The starting design is a 71-residue minibinder aimed at formate dehydrogenase from flowering plants (Mesangiospermae), possibly a single domain of the enzyme. It lays its first strand alongside a target strand and rests its first helix against a target helix. Every structure and outcome here comes from computation, and none from a binding experiment.

Target sequence: MSRQKGSKGQNLQLLLTAGIGSDHVDLNAAAAAGLTVAEVTGSNVVSVAEDELMRILILVRNFLPGHHQVISGEWNVAGIAHRAYDLEGKTVGTVGCGRIGKLLLQRLKPFNCNTLYHDRIKMDPELENQIGAKFEEDLDAMLPKCDIIVINTPLTDKTRGLFDKDRIAKCKKGVLIVNNARGAIMETQAVADACSSGHIAGYSGDVWNPQPAPKDHPWRYMPNQAMTPHISGTTIDAQLRYAAGVKDMLERYFKGEDFPAQNYIVKEGQLASQYR

Starting binder: GERVIIIEFDDPPDKFSLKEIIKVVKEIREEFKDDDDDDDDDDIEEKMKRIEIRIKDEDDEIEEIVKILFE

The binder's Val4, Ile6 and Glu8 make backbone hydrogen bonds along the target stretch from Asn11 to Leu16. Between them, Ile5 points into a hydrophobic patch formed by the target's Leu14, Leu250, Tyr253 and Phe254. The binder's Phe16, Ile21, Val24, Ile28 and Phe32 follow the target helix from Ile236 to Lys255, and its Glu27 forms a salt bridge with target Lys247. Each variant is made from the incumbent, the best design so far, and compared with it.

With p.Arg3Gln, predicted affinity is essentially unchanged. The arginine lies against target Gln13, whereas the shorter, neutral glutamine only grazes target Asn11 and Leu12. The interface seems able to spare that arginine contact. The starting design remains the incumbent.

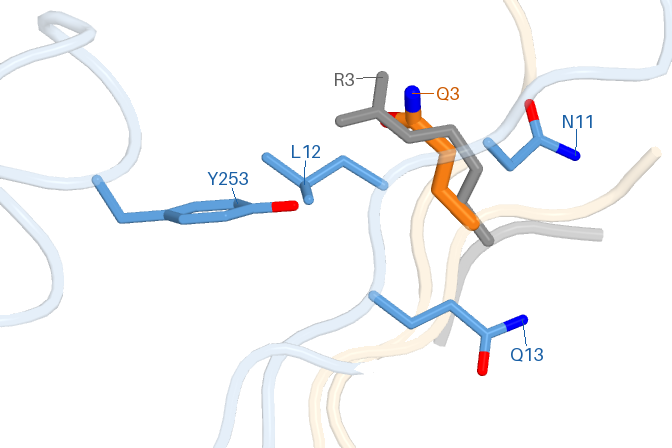
The p.Arg3Gln site beside target Asn11, Leu12, Gln13 and Tyr253, with the old side chain in gray, the new one in orange and target residues in blue. The close-ups each come from a single predicted structure, whose polar contacts are dashed; the text counts only contacts that most of the models share.

The pair p.Glu2Thr/p.Glu58Tyr is predicted to bind about as well, and is not kept. Position 2 hardly reaches the target with either side chain, and Tyr58 leans on target Gln211 as the glutamate does. The binder's Asp60 no longer sits close to the like-charged target Asp23, but this brings no net benefit.

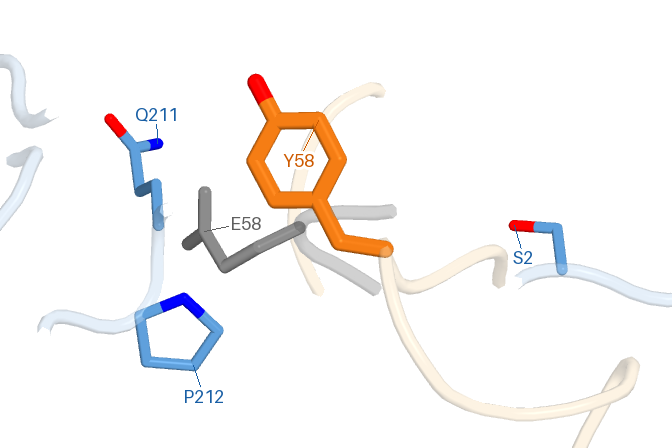
The p.Glu58Tyr mutation with target Ser2, Gln211 and Pro212.

For p.Ile5Tyr/p.Ile28Leu, predicted affinity is lower, and the model cannot place the binder reliably. In the incumbent, both isoleucines touch target Leu250 and Phe254. A bulky tyrosine or a differently branched leucine may fit that shared surface poorly, though their effects cannot be separated.

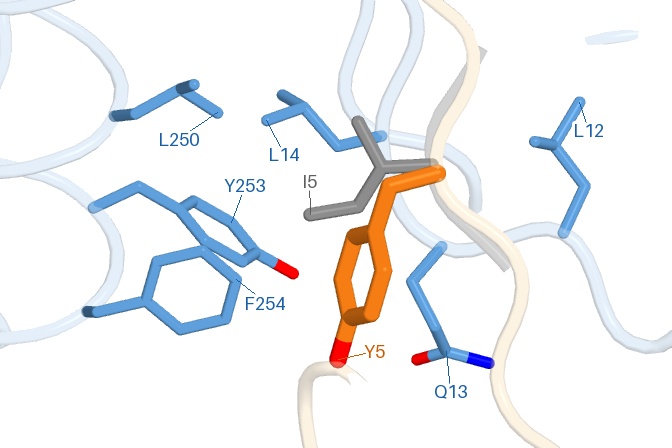
The p.Ile5Tyr mutation among target Leu12, Gln13, Leu14, Leu250, Tyr253 and Phe254.

The variant p.Ile5Arg/p.Glu8Ala is less likely to bind, by the model, and also lacks a dependable pose. Arginine would bring a charge into the hydrophobic patch, a plausible cost. Alanine, meanwhile, removes most of a side chain that rests on target Leu15.

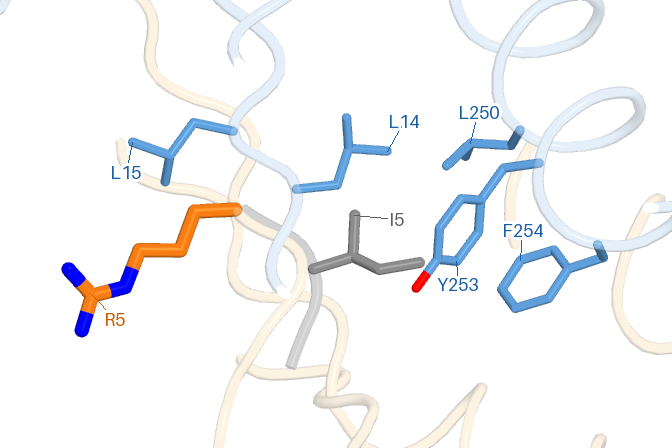
The p.Ile5Arg mutation with target Leu14, Leu15, Leu250, Tyr253 and Phe254.

Next, p.Glu2Asn leaves predicted affinity about level. Where the glutamate merely brushes target Gly9 and Asn11, the asparagine makes a backbone hydrogen bond with Asn11, which also gains a bond from binder Glu46. Extra bonds at the end of the strand apparently add little, and the incumbent stands.

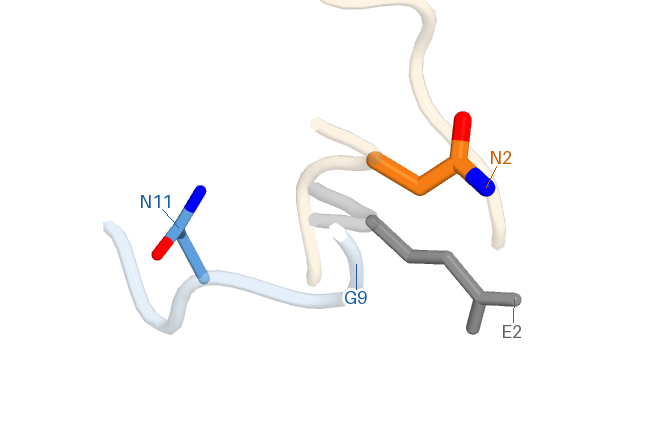
The p.Glu2Asn mutation next to target Gly9 and Asn11.

With p.Ile6Met/p.Glu58Trp, the design is predicted to bind much as before, so neither mutation is retained. Met6 keeps the backbone bonds to target Leu14 and Leu16 and the contact with Leu15, but lets go of Leu12, which binder Val4 picks up. The pose shifts, and Trp58 meets target Pro212 in place of Gln211. Methionine may preserve enough hydrophobic cover to stand in for isoleucine.

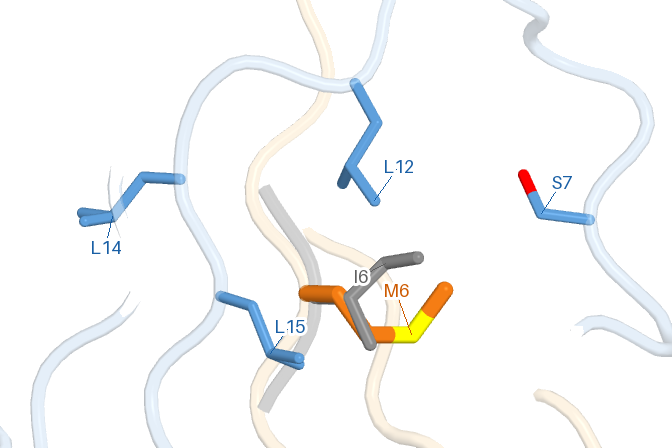
The p.Ile6Met mutation with target Ser7, Leu12, Leu14 and Leu15.

The single mutation p.Phe9Ile is predicted to bind better. The phenylalanine sits against target Tyr242, yet the isoleucine has no stable target contact. Binder Glu8 now touches target Thr17, while the other contact changes also occur in variants that made no difference. A smaller, beta-branched residue may help the strand settle, but the contacts do not clearly explain the gain. This variant becomes the incumbent.

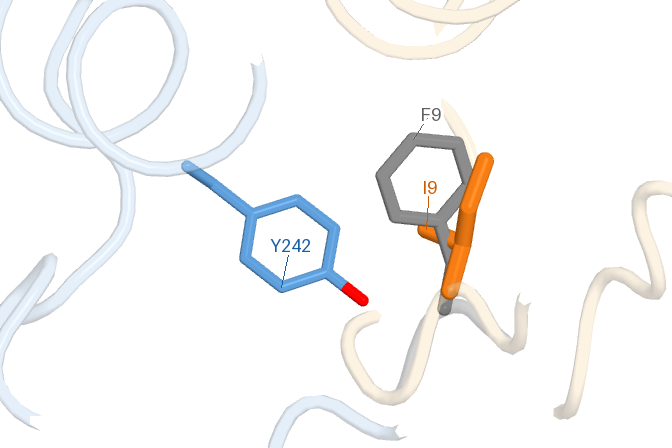
The p.Phe9Ile mutation beside target Tyr242.

Under p.Val4Ala/p.Ile5Met, predicted affinity is far lower, and no trustworthy pose emerges. In the incumbent, Val4 pairs with target Asn11 and Gln13 and touches Leu12, while Ile5 fills the hydrophobic patch. Beta-branched residues favor strands, so losing both neighbors may loosen the pairing as well as the packing.

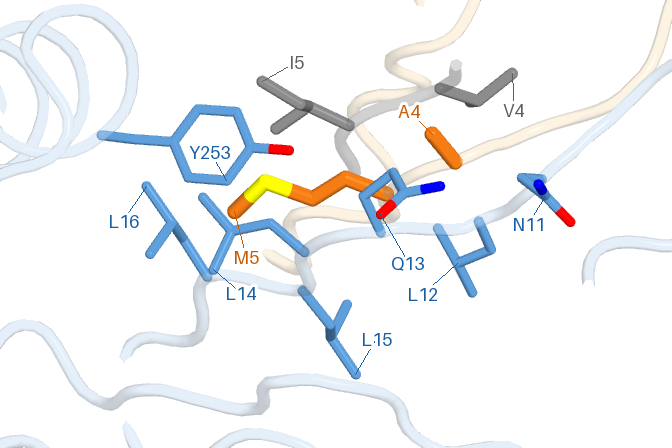
The p.Val4Ala/p.Ile5Met variant laid onto the incumbent's pose, with target Asn11 through Leu16 and Tyr253.

The combination p.Val4Phe/p.Ile21Tyr is predicted to bind much worse. Phe4 keeps its backbone bonds, and Tyr21 touches the same target residues as the isoleucine: Tyr242, Ala243 and Val246. However, the pose shifts, and binder Glu8 loses its hold on target Thr17 and Tyr242 while gaining a backbone bond to Ala18. One or both rings may be too large for the original seating.

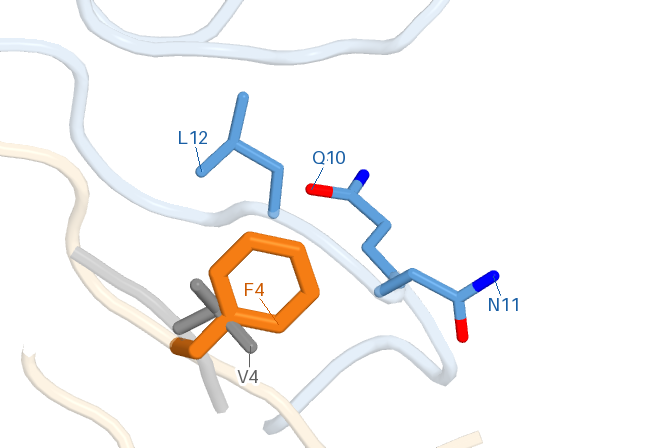
The p.Val4Phe mutation with target Gln10, Asn11 and Leu12.

For p.Val4Ile/p.Ser17Leu, predicted affinity is higher. Ile4 preserves the backbone bonds to target Asn11 and Gln13. Leu17 keeps the serine's contacts with target Gln239 and also reaches Tyr242, as binder Ile9 now does too. Covering that aromatic ring with aliphatic side chains is a reasonable explanation, although neither mutation is tested alone. Both are carried forward.

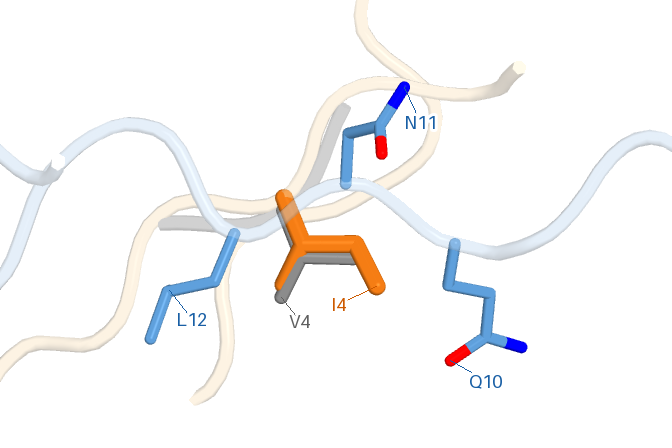
The p.Val4Ile mutation with target Gln10, Asn11 and Leu12.

The loop variant p.Glu45Asp/p.Met48Ile is more likely to bind, by the model. Position 45 has no lasting target contact as either acid. Met48 touches only target Phe254, while Ile48 extends to Tyr253 and Gln13 as well, which may seal the edge of the hydrophobic patch. Elsewhere, binder Arg3 gains a hydrogen bond to target Gln13 and binder Pro13 meets target Thr234, while Ile9 slips off target Tyr242. The contacts point toward Ile48, but an indirect role for Asp45 is possible. Both join the incumbent.

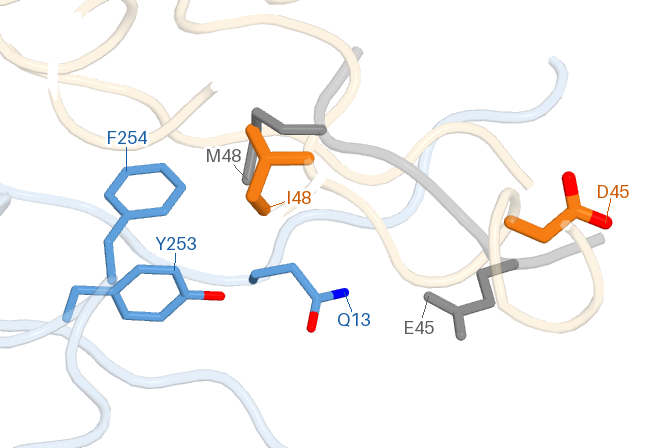
The p.Glu45Asp/p.Met48Ile mutations with target Gln13, Tyr253 and Phe254.

On its own, p.Ile5Met is predicted to bind worse. Methionine still reaches target Leu14, Leu250 and Tyr253 but misses Phe254, and binder Ile7 loses touch with target Val246. With position 5 isolated, hydrophobicity alone looks insufficient: the patch seems to prefer isoleucine's compact, branched shape.

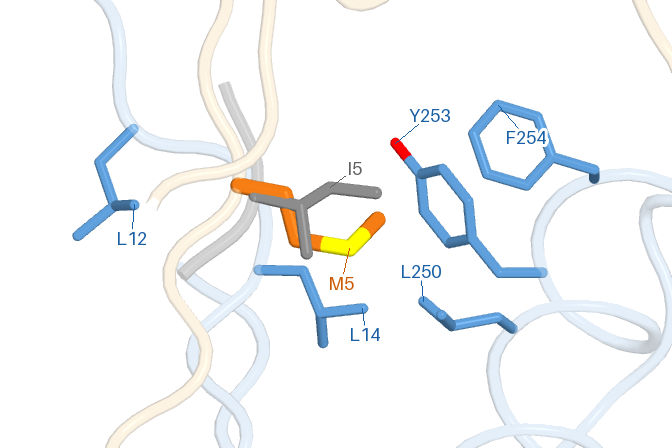
The p.Ile5Met mutation among target Leu12, Leu14, Leu250, Tyr253 and Phe254.

Introducing p.Glu8Asp makes no real difference to predicted affinity. The shorter acid gives up the packing on target Leu15 and Thr17 and the hydrogen bond to Thr17, but keeps its backbone bonds to Leu16 and Tyr242. This suggests the main chain does the useful work here. Glu8 stays.

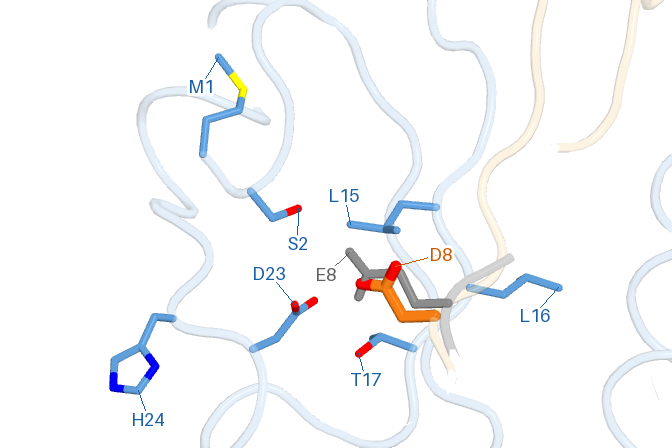
The p.Glu8Asp mutation with target Met1, Ser2, Leu15, Leu16, Thr17, Asp23 and His24.

By the model, p.Arg3Lys/p.Asp35Leu is about as likely to bind as the incumbent, and it is not adopted. Lysine lies against target Gln13 without the arginine's hydrogen bond. Leu35 skims target Phe254, which the aspartate does not steadily reach, probably too lightly to matter.

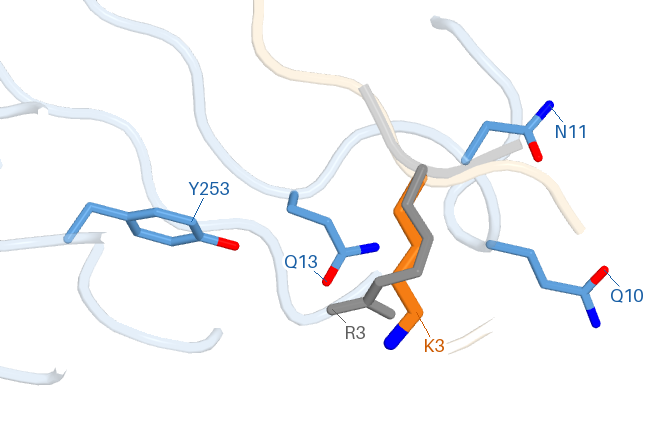
The p.Arg3Lys mutation with target Gln10, Asn11, Gln13 and Tyr253.

With p.Ile6Ser/p.Asp14Glu, predicted affinity is lower. Serine retains the backbone bonds to target Leu14 and Leu16 but loses the packing on Leu12 and Leu15. Binder position 14 makes no consistent target contact before or after. The lost hydrophobic cover is the likelier cause, in keeping with the earlier tolerance of methionine at position 6.

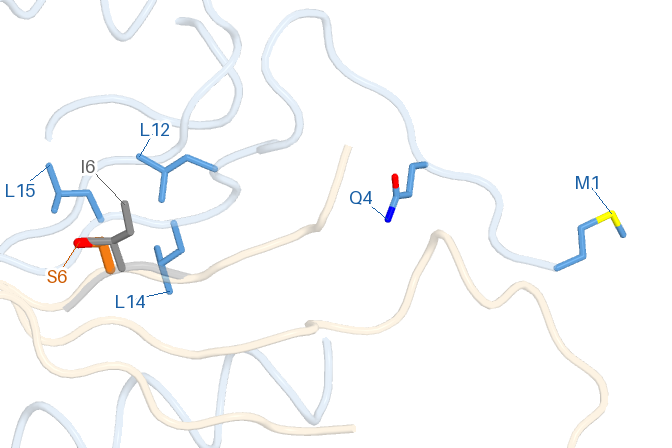
The p.Ile6Ser mutation with target Met1, Gln4, Leu12, Leu14 and Leu15.

The variant p.Ile5Thr/p.Phe16Ile is far less likely to bind, by the model. Threonine is beta-branched but smaller and polar, and it keeps only target Leu14, losing Leu250, Tyr253 and Phe254. Binder Ile16 holds on to target Ile236 but misses Gln239 and Leu240, which the phenylalanine covers. Packing thins at both ends of the target helix, and both losses may contribute.

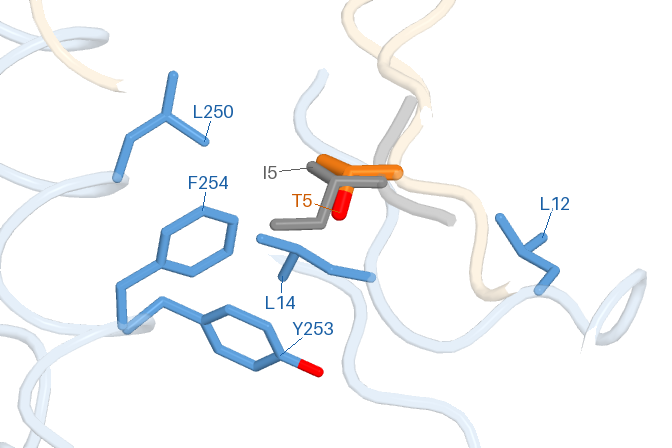
The p.Ile5Thr mutation among target Leu12, Leu14, Leu250, Tyr253 and Phe254.

The mutation p.Glu8Met is predicted to bind about equally well, leaving the incumbent in place. Methionine keeps the backbone bonds and the packing on target Leu15 and Thr17, dropping the hydrogen bond to Thr17. As with aspartate, the side chain's identity seems secondary.

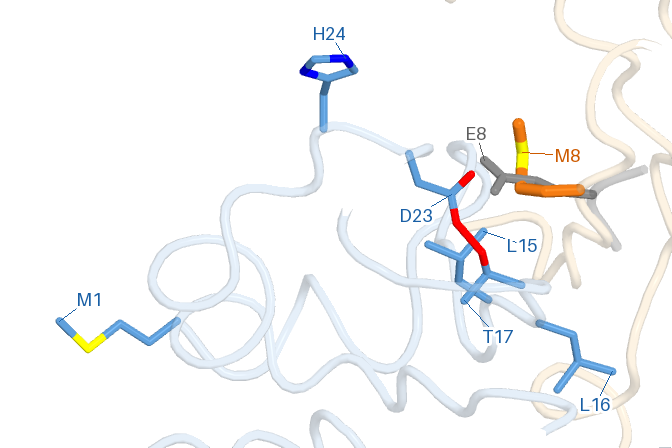
The p.Glu8Met mutation with target Met1, Leu15, Leu16, Thr17, Asp23 and His24.

The best design overall carries p.Val4Ile/p.Phe9Ile/p.Ser17Leu/p.Glu45Asp/p.Met48Ile. It is predicted to bind far better than the starting design, with a confidently modelled interface.

Final binder: GERIIIIEIDDPPDKFLLKEIIKVVKEIREEFKDDDDDDDDDDIDEKIKRIEIRIKDEDDEIEEIVKILFE

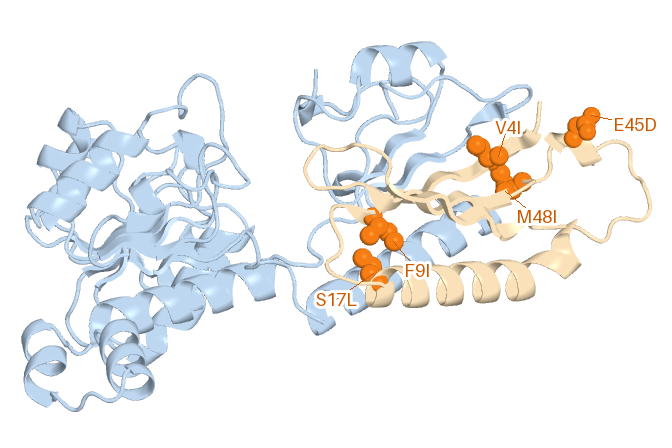
The whole final complex, with the target in pale blue, the binder in pale orange and the side chains that differ from the start as orange spheres.

For this target, the predictions favor a binder strand paired with target Gly9 to Leu16 and a hydrophobic helix face laid along the target helix. The clearest preference is isoleucine at binder position 5, against target Leu14, Leu250, Tyr253 and Phe254; every variant replacing it is predicted to bind worse. Position 6 appears to need a hydrophobic side chain over target Leu15, and position 4 suits valine or isoleucine. Isoleucine is favored over phenylalanine at position 9. Leu17 beside target Tyr242 and Ile48 beside target Tyr253 and Phe254 also look useful, though each arrives with a partner mutation. On the binder helix, Phe16, Ile21, Val24, Ile28 and Phe32 supply the packing, with Glu27 opposite target Lys247.

Binder positions 2, 3, 8 and 58 tolerate varied side chains, and peripheral hydrogen bonds seem to count for little. The predictions argue against charged, polar or flexible replacements at position 5. On the less certain evidence of paired mutations, they also disfavor small residues at positions 4 and 6, shrinking Phe16, and crowding aromatic rings into positions 4 and 21.